# Side-chain swaps in a nanobody against RelE

An arginine in a loop of the bacterial addiction module toxin RelE stood out at this site, contacted in the starting model by all three CDRs of a nanobody and by its framework. All structures and changes in binding were computed, not measured.

Target sequence: MPVMLPVVFSPAARTEFFEAADWYEARGPGLGARFSSDADALVSRIAERPHQFPRIRQEIRRAVLQKFPYALYFRITPQAVHVIACFHASRNPRRWHERA

Starting nanobody: QVQLQESGGGLVQPGGSLRLSCAASGFIDLLDLMYWVRQAPEKGLEWVSTINLFSGDTYYKDSVKGRFTVSRDNAKNTLYLQMNSLKPEDAAQYYCAADSPENPGVPEYRGQGTQVTVSS

Backbone model:
């Protein structure tokens, strides 16, 4: 069985994920849960084959959810996959470049 | 900008049917969701149904499940709400709304509404 790296969300990425889920839930009960489920499925695909997702800048890779227009931005280290942002797929990535 | 225009409301008896339309125009490629909300006199807005424009998935308030169906004609940029088995509690001004999480501070786009009246 292949050993998969753990996938860890930064505090900023966790906040963005929950804000998105809340935004959808407010526009239809259960939509937030569907968003979370789609994100969980994407996290599993990232853990399985993280290098198959394209680099967009330096070592940062981008993966888009299947049913919602959101992307996870991540980098790979020997110990883990680090998700650093959860943004709407059309958002200018410049916004996350300035975070600490 | 996006413009939304509802139509198709009217007076119907309990058990009757109506089909509402919401014609969308403008920069509609910016929209993530379209949804129907309604407001009865002296009440707040109540969510009715949503369509995810990215996936096509649809969602309904429990009290309208099985009676209401939302659908979309992409060629006409029109959202429909088919309302069957109407009850007095469904009487309201119905609004079509649309927005995107990318611009949450920019106003939710919403039409002027169309009145649905259910009376015996």
């Amino acid at each position: 069985m292949p050993v998969m790296l753990p996938v860890v969300f930064s505090p900023a990425a966790r906040t963005e994920f929950f804000e998105a889920a809340d935004w959808y839930e407010a526009r239809g009960p259960g939509l937030g849960a569907r968003f979370s489920s789609d994100a969980d499925a994407l996290v599993s695909r990232i853990a399985e084959r993280p290098h198959q997702f394209p680099r967009i800048r330096q070592e940062i890779r981008r993966a888009v959810l299947q049913k919602f227009p959101y992307a996870l931005y991540f980098r790979i280290t020997p110990q883990a996959v680090h998700v650093i942002a959860c943004f709407h797929a059309s958002r200018n990535p410049r916004r996350w470049h300035e975070r600490a | 900008q996006v413009q939304l225009q509802e139509s198709g409301g009217g007076l119907v008896q309990p058990g009757g049917s109506l089909r509402l339309s919401c014609a969308a125009s403008g920069f509609i490629d910016l929209l993530d969701l379209m949804y129907w909300v309604r407001q009865a006199p002296e009440k707040g807005l109540e969510w009715v149904s949503t369509i995810n424009l990215f996936s096509g998935d649809t969602y309904y308030k429990d009290s309208v499940k099985g009676r209401f169906t939302v659908s979309r004609d992409n060629a006409k940029n029109t959202l429909y709400l088919q309302m069957n088995s109407l009850k007095p509690e469904d009487a309201a001004q119905y609004y079509c709304a649309a927005d995107s999480p990318e611009n949450p501070g920019v106003p939710e786009y919403r039409g002027q509404g169309t009145q649905v009246t259910v009376s015996s």

Numbering is sequential along each chain and follows no antibody scheme. Each variant was made from the current lead, which was replaced only when predicted binding improved.

## CDR2 beside the target's Lys67

S55G removed a CDR2 side chain that rested against the target's Lys67. In its presence, predicted binding appeared greatly diminished. Gly55 hardly reached the lysine, although the binder's Asp57 gained a salt bridge to the target's Arg34. Lost packing or a more flexible loop may have been responsible.

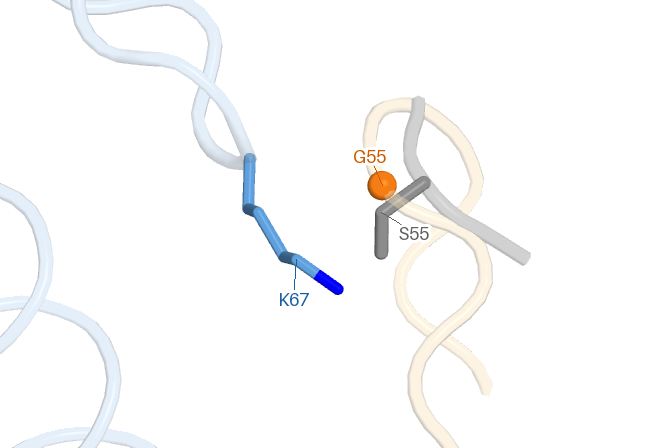
S55G beside the target's Lys67, with the old side chain in gray, the new one in orange and target residues in blue. Only one of the repeated predictions is pictured each time, with dashes for its possible hydrogen bonds; the text counts only contacts that most of the models share.

## CDR3 around the target's Trp23

S100A removed the hydroxyl from a CDR3 serine that grazed the target's Trp23 and His88. The modelled complex was likely looser than with the current lead. Ala100 kept only the faint Trp23 contact, while the binder's Pro104 settled against the target's Arg91. A polar group may suit the space beside His88 better.

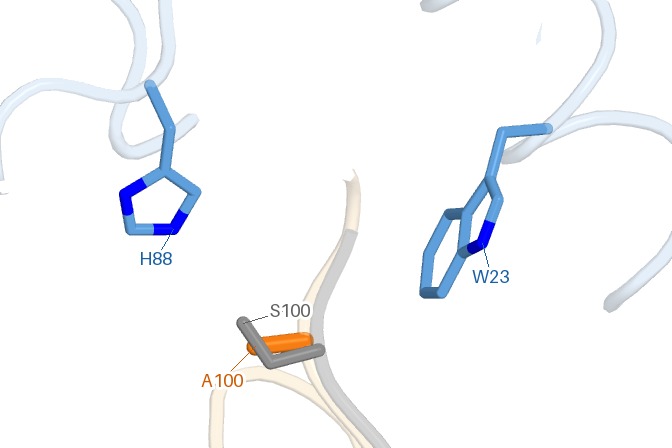
S100A with the target's Trp23 and His88.

P104R replaced a CDR3 proline that had no stable contact with the target. With this swap, predicted binding was essentially unaffected. Arg104 only brushed the target's Glu19, apparently too lightly to profit from the opposite charge.

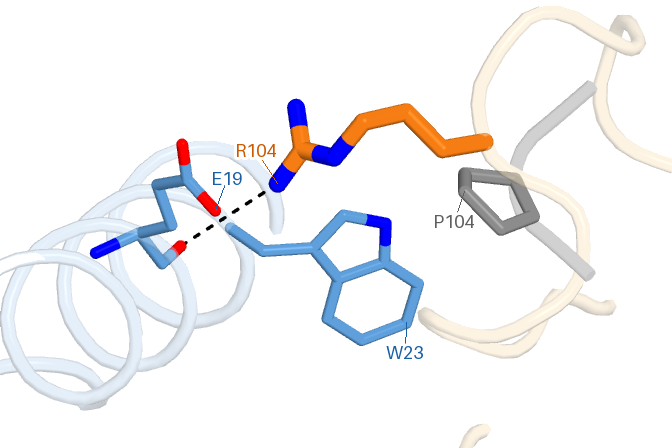
P104R with the target's Glu19 and Trp23.

D99G removed a CDR3 aspartate that lay against the target's Trp23 and Arg27 and formed a salt bridge with the latter. In the presence of D99G, predicted binding appeared enhanced, and the variant became the current lead. Gly99 scarcely met Trp23, but the binder's Glu108 took over the bridge to Arg27, and its Asp32 gained a hydrogen bond to the target's Tyr24. Clearing this space probably allowed a better arrangement of the surrounding polar groups.

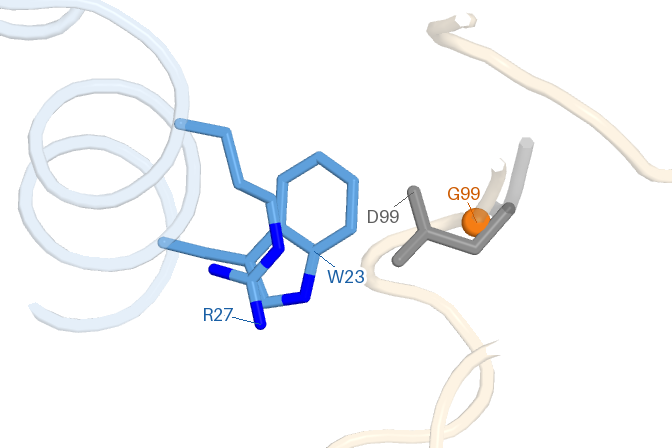
D99G with the target's Trp23 and Arg27.

P101G removed a CDR3 ring nestled among the target's Trp23, Tyr24, Tyr70 and His88. The modelled complex was likely about as tight as with the current lead. The Gly101 backbone formed a hydrogen bond to Tyr70, and the binder's Asp32 traded its Tyr24 bond for packing against Trp23. These gains and losses may have cancelled.

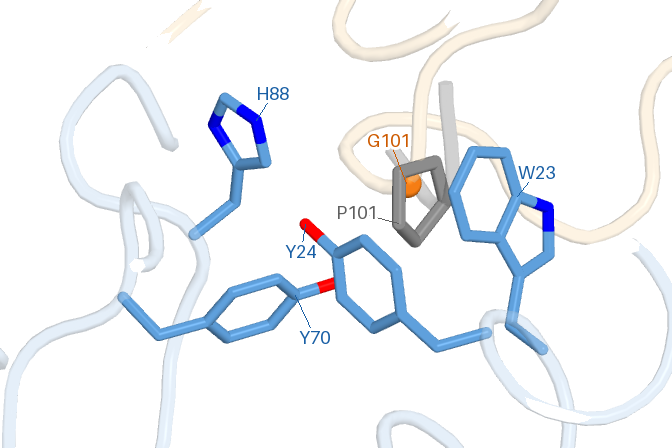
P101G with the target's Trp23, Tyr24, Tyr70 and His88.

## The target loops bearing Lys67 and Arg91

S55G was tried again, now alongside Gly99, removing the serine that leaned on the target's Lys67. Predicted binding suffered badly. The variant could not be placed reliably on the target, so its contacts were unknown, but the repeated result suggested a need for the serine's packing or its restraint on the backbone.

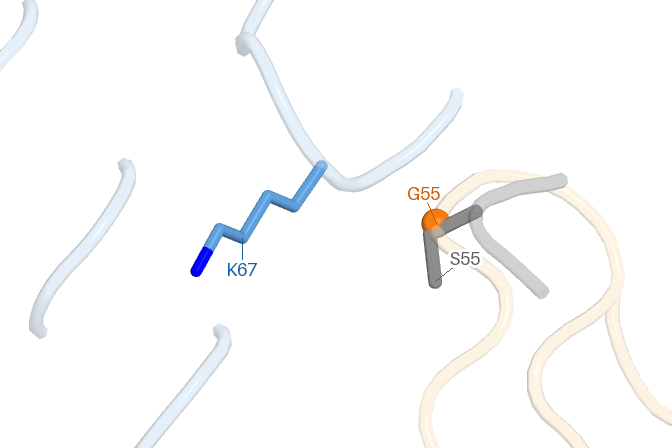
S55G with the target's Lys67.

P104R was also repeated, at a proline that still made no lasting target contact. In its presence, predicted binding now appeared enhanced, and the swap was kept. Arg104 lay near the target's Arg91, a pairing of like charges that did not explain the gain. The swap's value evidently depended on the earlier D99G.

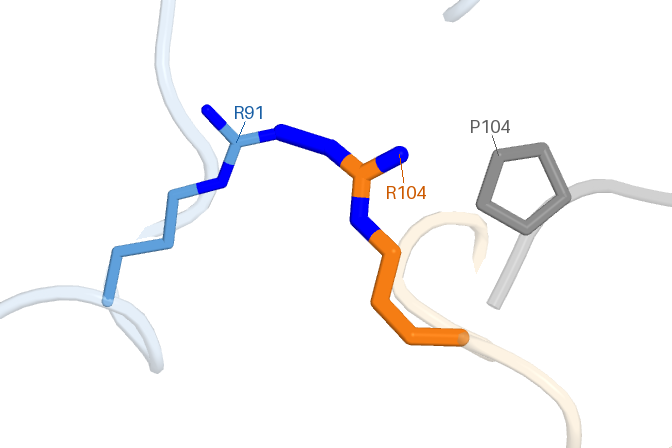
P104R near the target's Arg91, with the old binder laid onto the new pose.

## The helical face around the target's Tyr24 and Leu31

L33Y replaced a CDR1 leucine seated among the target's Trp23, Tyr24, Arg27 and Leu31. The complex was predicted to be far looser than with the current lead. No dependable binding geometry emerged, possibly because a long, rigid phenol could not fit where leucine had.

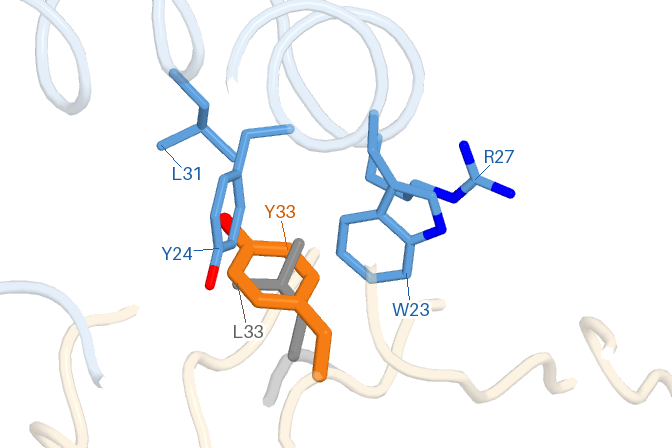
L33Y with the target's Trp23, Tyr24, Arg27 and Leu31.

T50Q and P101Y were made together. In CDR2, Thr50 had hydrogen-bonded to the backbone of the target's Arg27 and touched its Leu31, while Pro101 had occupied the target's aromatic cluster. With this pair, predicted binding suffered severely, and the binder's position became uncertain. Either larger side chain could have crowded the interface, and their effects could not be separated.

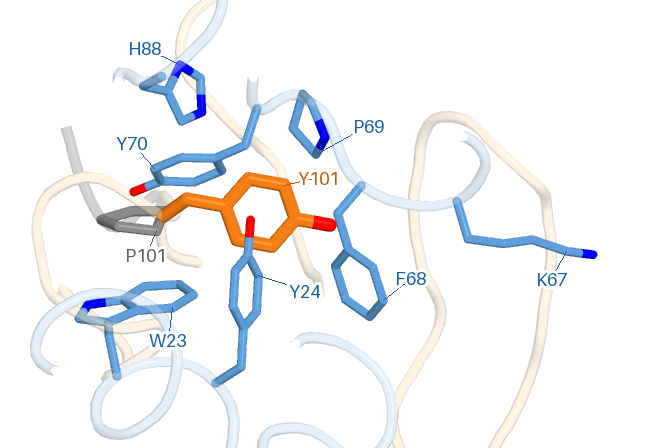
P101Y with the target's Trp23, Tyr24, Tyr70, His88 and nearby residues, the variant laid onto the earlier design's pose.

Y59W enlarged a CDR2 aromatic residue that lay across the target's Leu31 and Arg34. In the presence of Y59W, predicted binding appeared sharply diminished. Trp59 met the same residues, and the binder's Arg104 no longer sat near the target's Arg91. These contacts did not account for the loss, although the broader indole may have fitted less well.

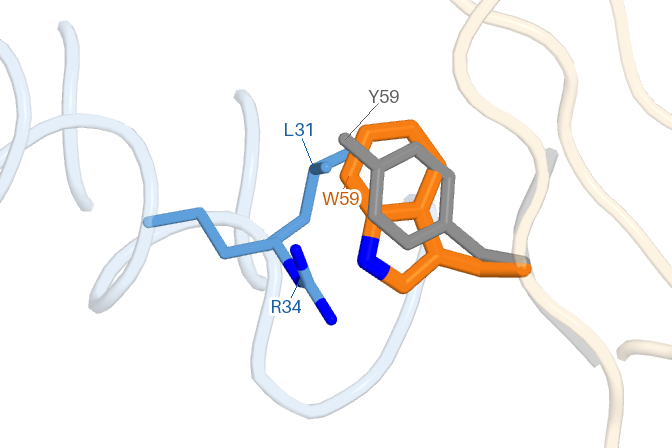
Y59W with the target's Leu31 and Arg34.

## CDR3 and CDR1 between the target's Arg91 and Arg27

E102R reversed the charge of a CDR3 glutamate that contacted the target's His88 and formed a salt bridge with its Arg91. The modelled complex was likely no tighter or looser than with the current lead. Arg102 stayed against His88 and hydrogen-bonded to the target's Ser90. The binder's Asp32 lost its bond to the target's Tyr24, and the binder's Arg104 was no longer close to Arg91. The new bond and eased repulsion may have offset the losses.

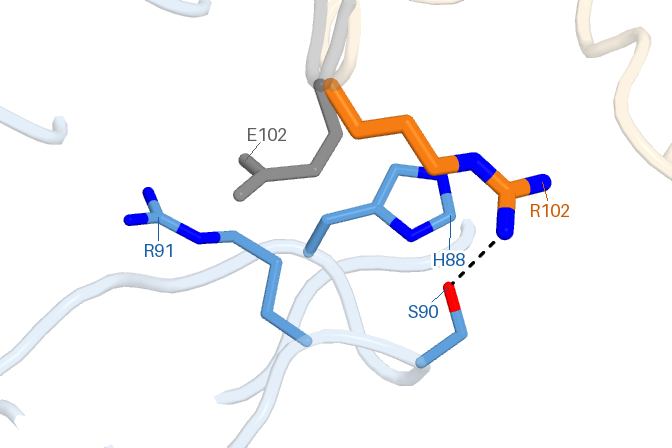
E102R with the target's His88, Ser90 and Arg91.

L33F put phenylalanine in place of the leucine enclosed by the target's Trp23, Tyr24, Arg27 and Leu31. Predicted binding suffered heavily, and the model offered no trustworthy placement. Since tyrosine had behaved alike, the likely problem was the ring's size and shape rather than the hydroxyl.

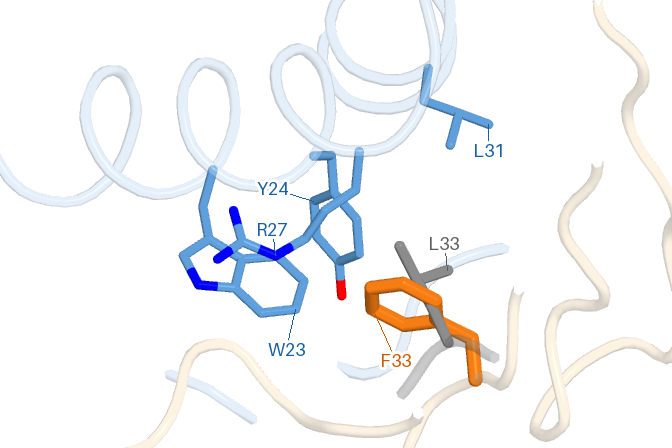
L33F with the target's Trp23, Tyr24, Arg27 and Leu31.

L30G and E108D came together. Leu30 in CDR1 had no persistent target contact, whereas Glu108 in CDR3 both lay against the target's Arg27 and paired with its charge. With both swaps present, predicted binding appeared enhanced, and both were carried forward. Gly30 likewise lacked a stable contact, and Asp108 kept the salt bridge without the packing. A shorter acid may cost less flexibility to hold in place, or glycine may have relaxed CDR1, but neither swap was tested alone.

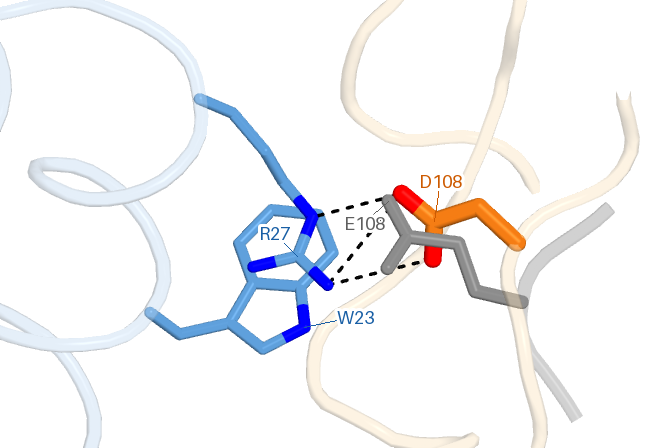
E108D with the target's Trp23 and Arg27.

## CDR2 along the target's Lys67 to Pro69

F54V and D57Q altered two CDR2 residues: Phe54, which covered the target's Lys67, Phe68 and Pro69, and Asp57, which formed a salt bridge with that lysine. The complex was predicted to be much looser than with the current lead, and its arrangement was unresolved. The smaller hydrophobic surface, the missing charge or both may have weakened the hold on this loop.

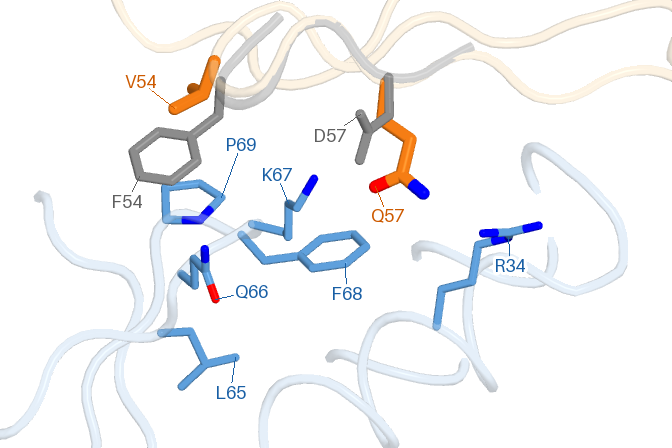
F54V and D57Q with the target's Arg34 and Leu65 through Pro69, the variant laid onto the earlier design's pose.

## Around the target's His88 and Trp23

E102G removed the glutamate that touched the target's His88 and bridged to its Arg91. Predicted binding was largely unaffected. Gly102 only skimmed the target's His88 and Ser90, but the binder's Ser100 gained a hydrogen bond to His88, perhaps in compensation. As with E102R, the salt bridge seemed dispensable.

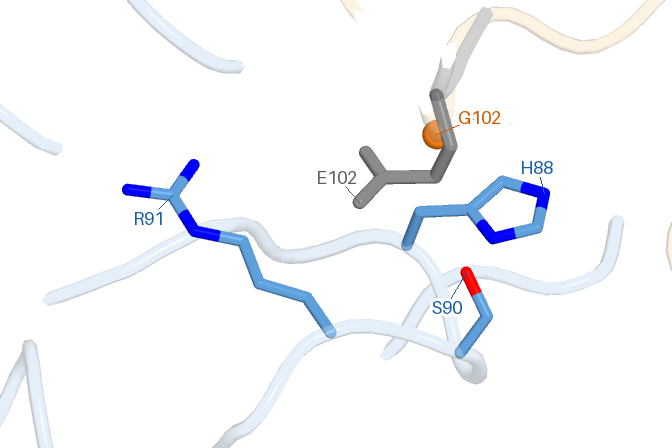
E102G with the target's His88, Ser90 and Arg91.

G99E returned an acid to the CDR3 position where glycine just reached the target's Trp23. In its presence, predicted binding appeared greatly diminished. Glu99 pressed against the target's Trp23 and Arg27 and formed a salt bridge with the arginine, while the binder's Asp108 lost its own. Both acids tried at position 99 thus fared worse than glycine, suggesting that Arg27 was better approached from position 108.

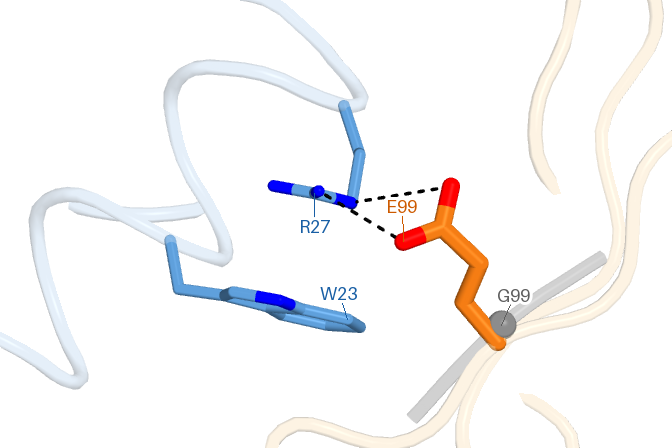
G99E with the target's Trp23 and Arg27.

D32H and P101I changed the CDR1 aspartate that hydrogen-bonded to the target's Tyr24 and His88, and the proline within the same aromatic cluster. The modelled complex was likely far looser than with the current lead. No clear binding mode was found. Broken hydrogen bonds or crowding by the branched isoleucine could each have contributed.

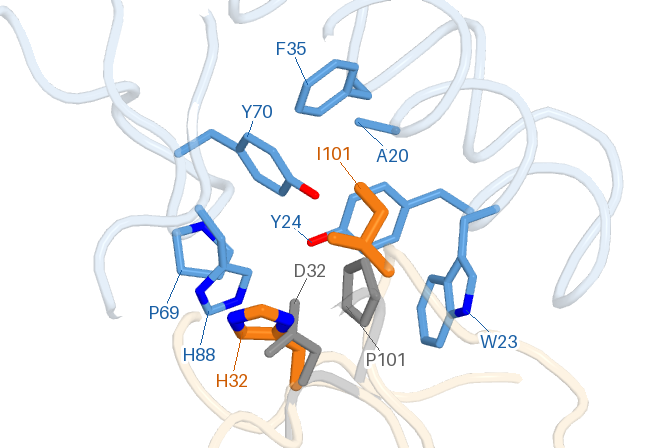
D32H and P101I with the target's Trp23, Tyr24, Tyr70, His88 and nearby residues, the variant laid onto the earlier design's pose.

## The interface as a whole

The best design carried L30G, D99G, P104R and E108D, and was predicted to bind far better than the starting nanobody.

Final sequence: QVQLQESGGGLVQPGGSLRLSCAASGFIDGLDLMYWVRQAPEKGLEWVSTINLFSGDTYYKDSVKGRFTVSRDNAKNTLYLQMNSLKPEDAAQYYCAAGSPENRGVPDYRGQGTQVTVSS

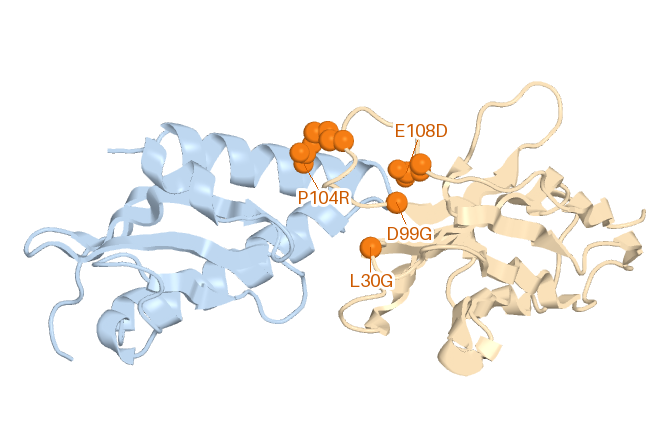
The final complex, with the target in pale blue, the binder in pale orange and side chains that differ from the start as orange spheres.

The predictions favored a binder that surrounded the target's Arg27 with Leu33, Tyr35 and Trp47, bonded to its backbone through Trp47 and Thr50, and met its charge with an acid at position 108, leaving glycine at 99. On the helical face they preferred the binder's Leu33 to either aromatic replacement, and its Tyr59 to tryptophan. The target's Lys67 loop was held by the binder's Asn52, Phe54, Ser55 and Asp57, which combined hydrogen bonding, packing and a complementary charge.

At the target's aromatic cluster, the favored binder offered Asp32 for hydrogen bonds, serine rather than alanine at 100, and a compact residue at 101. Position 102 tolerated glutamate, arginine or glycine. Arginine at 104 helped once Gly99 was present, and in the final model it lay against the target's Glu19. The predictions argued against glycine at 55, acids at 99 and added bulk at 33 or 59. They also disfavored the paired swaps T50Q with P101Y, D32H with P101I, and F54V with D57Q.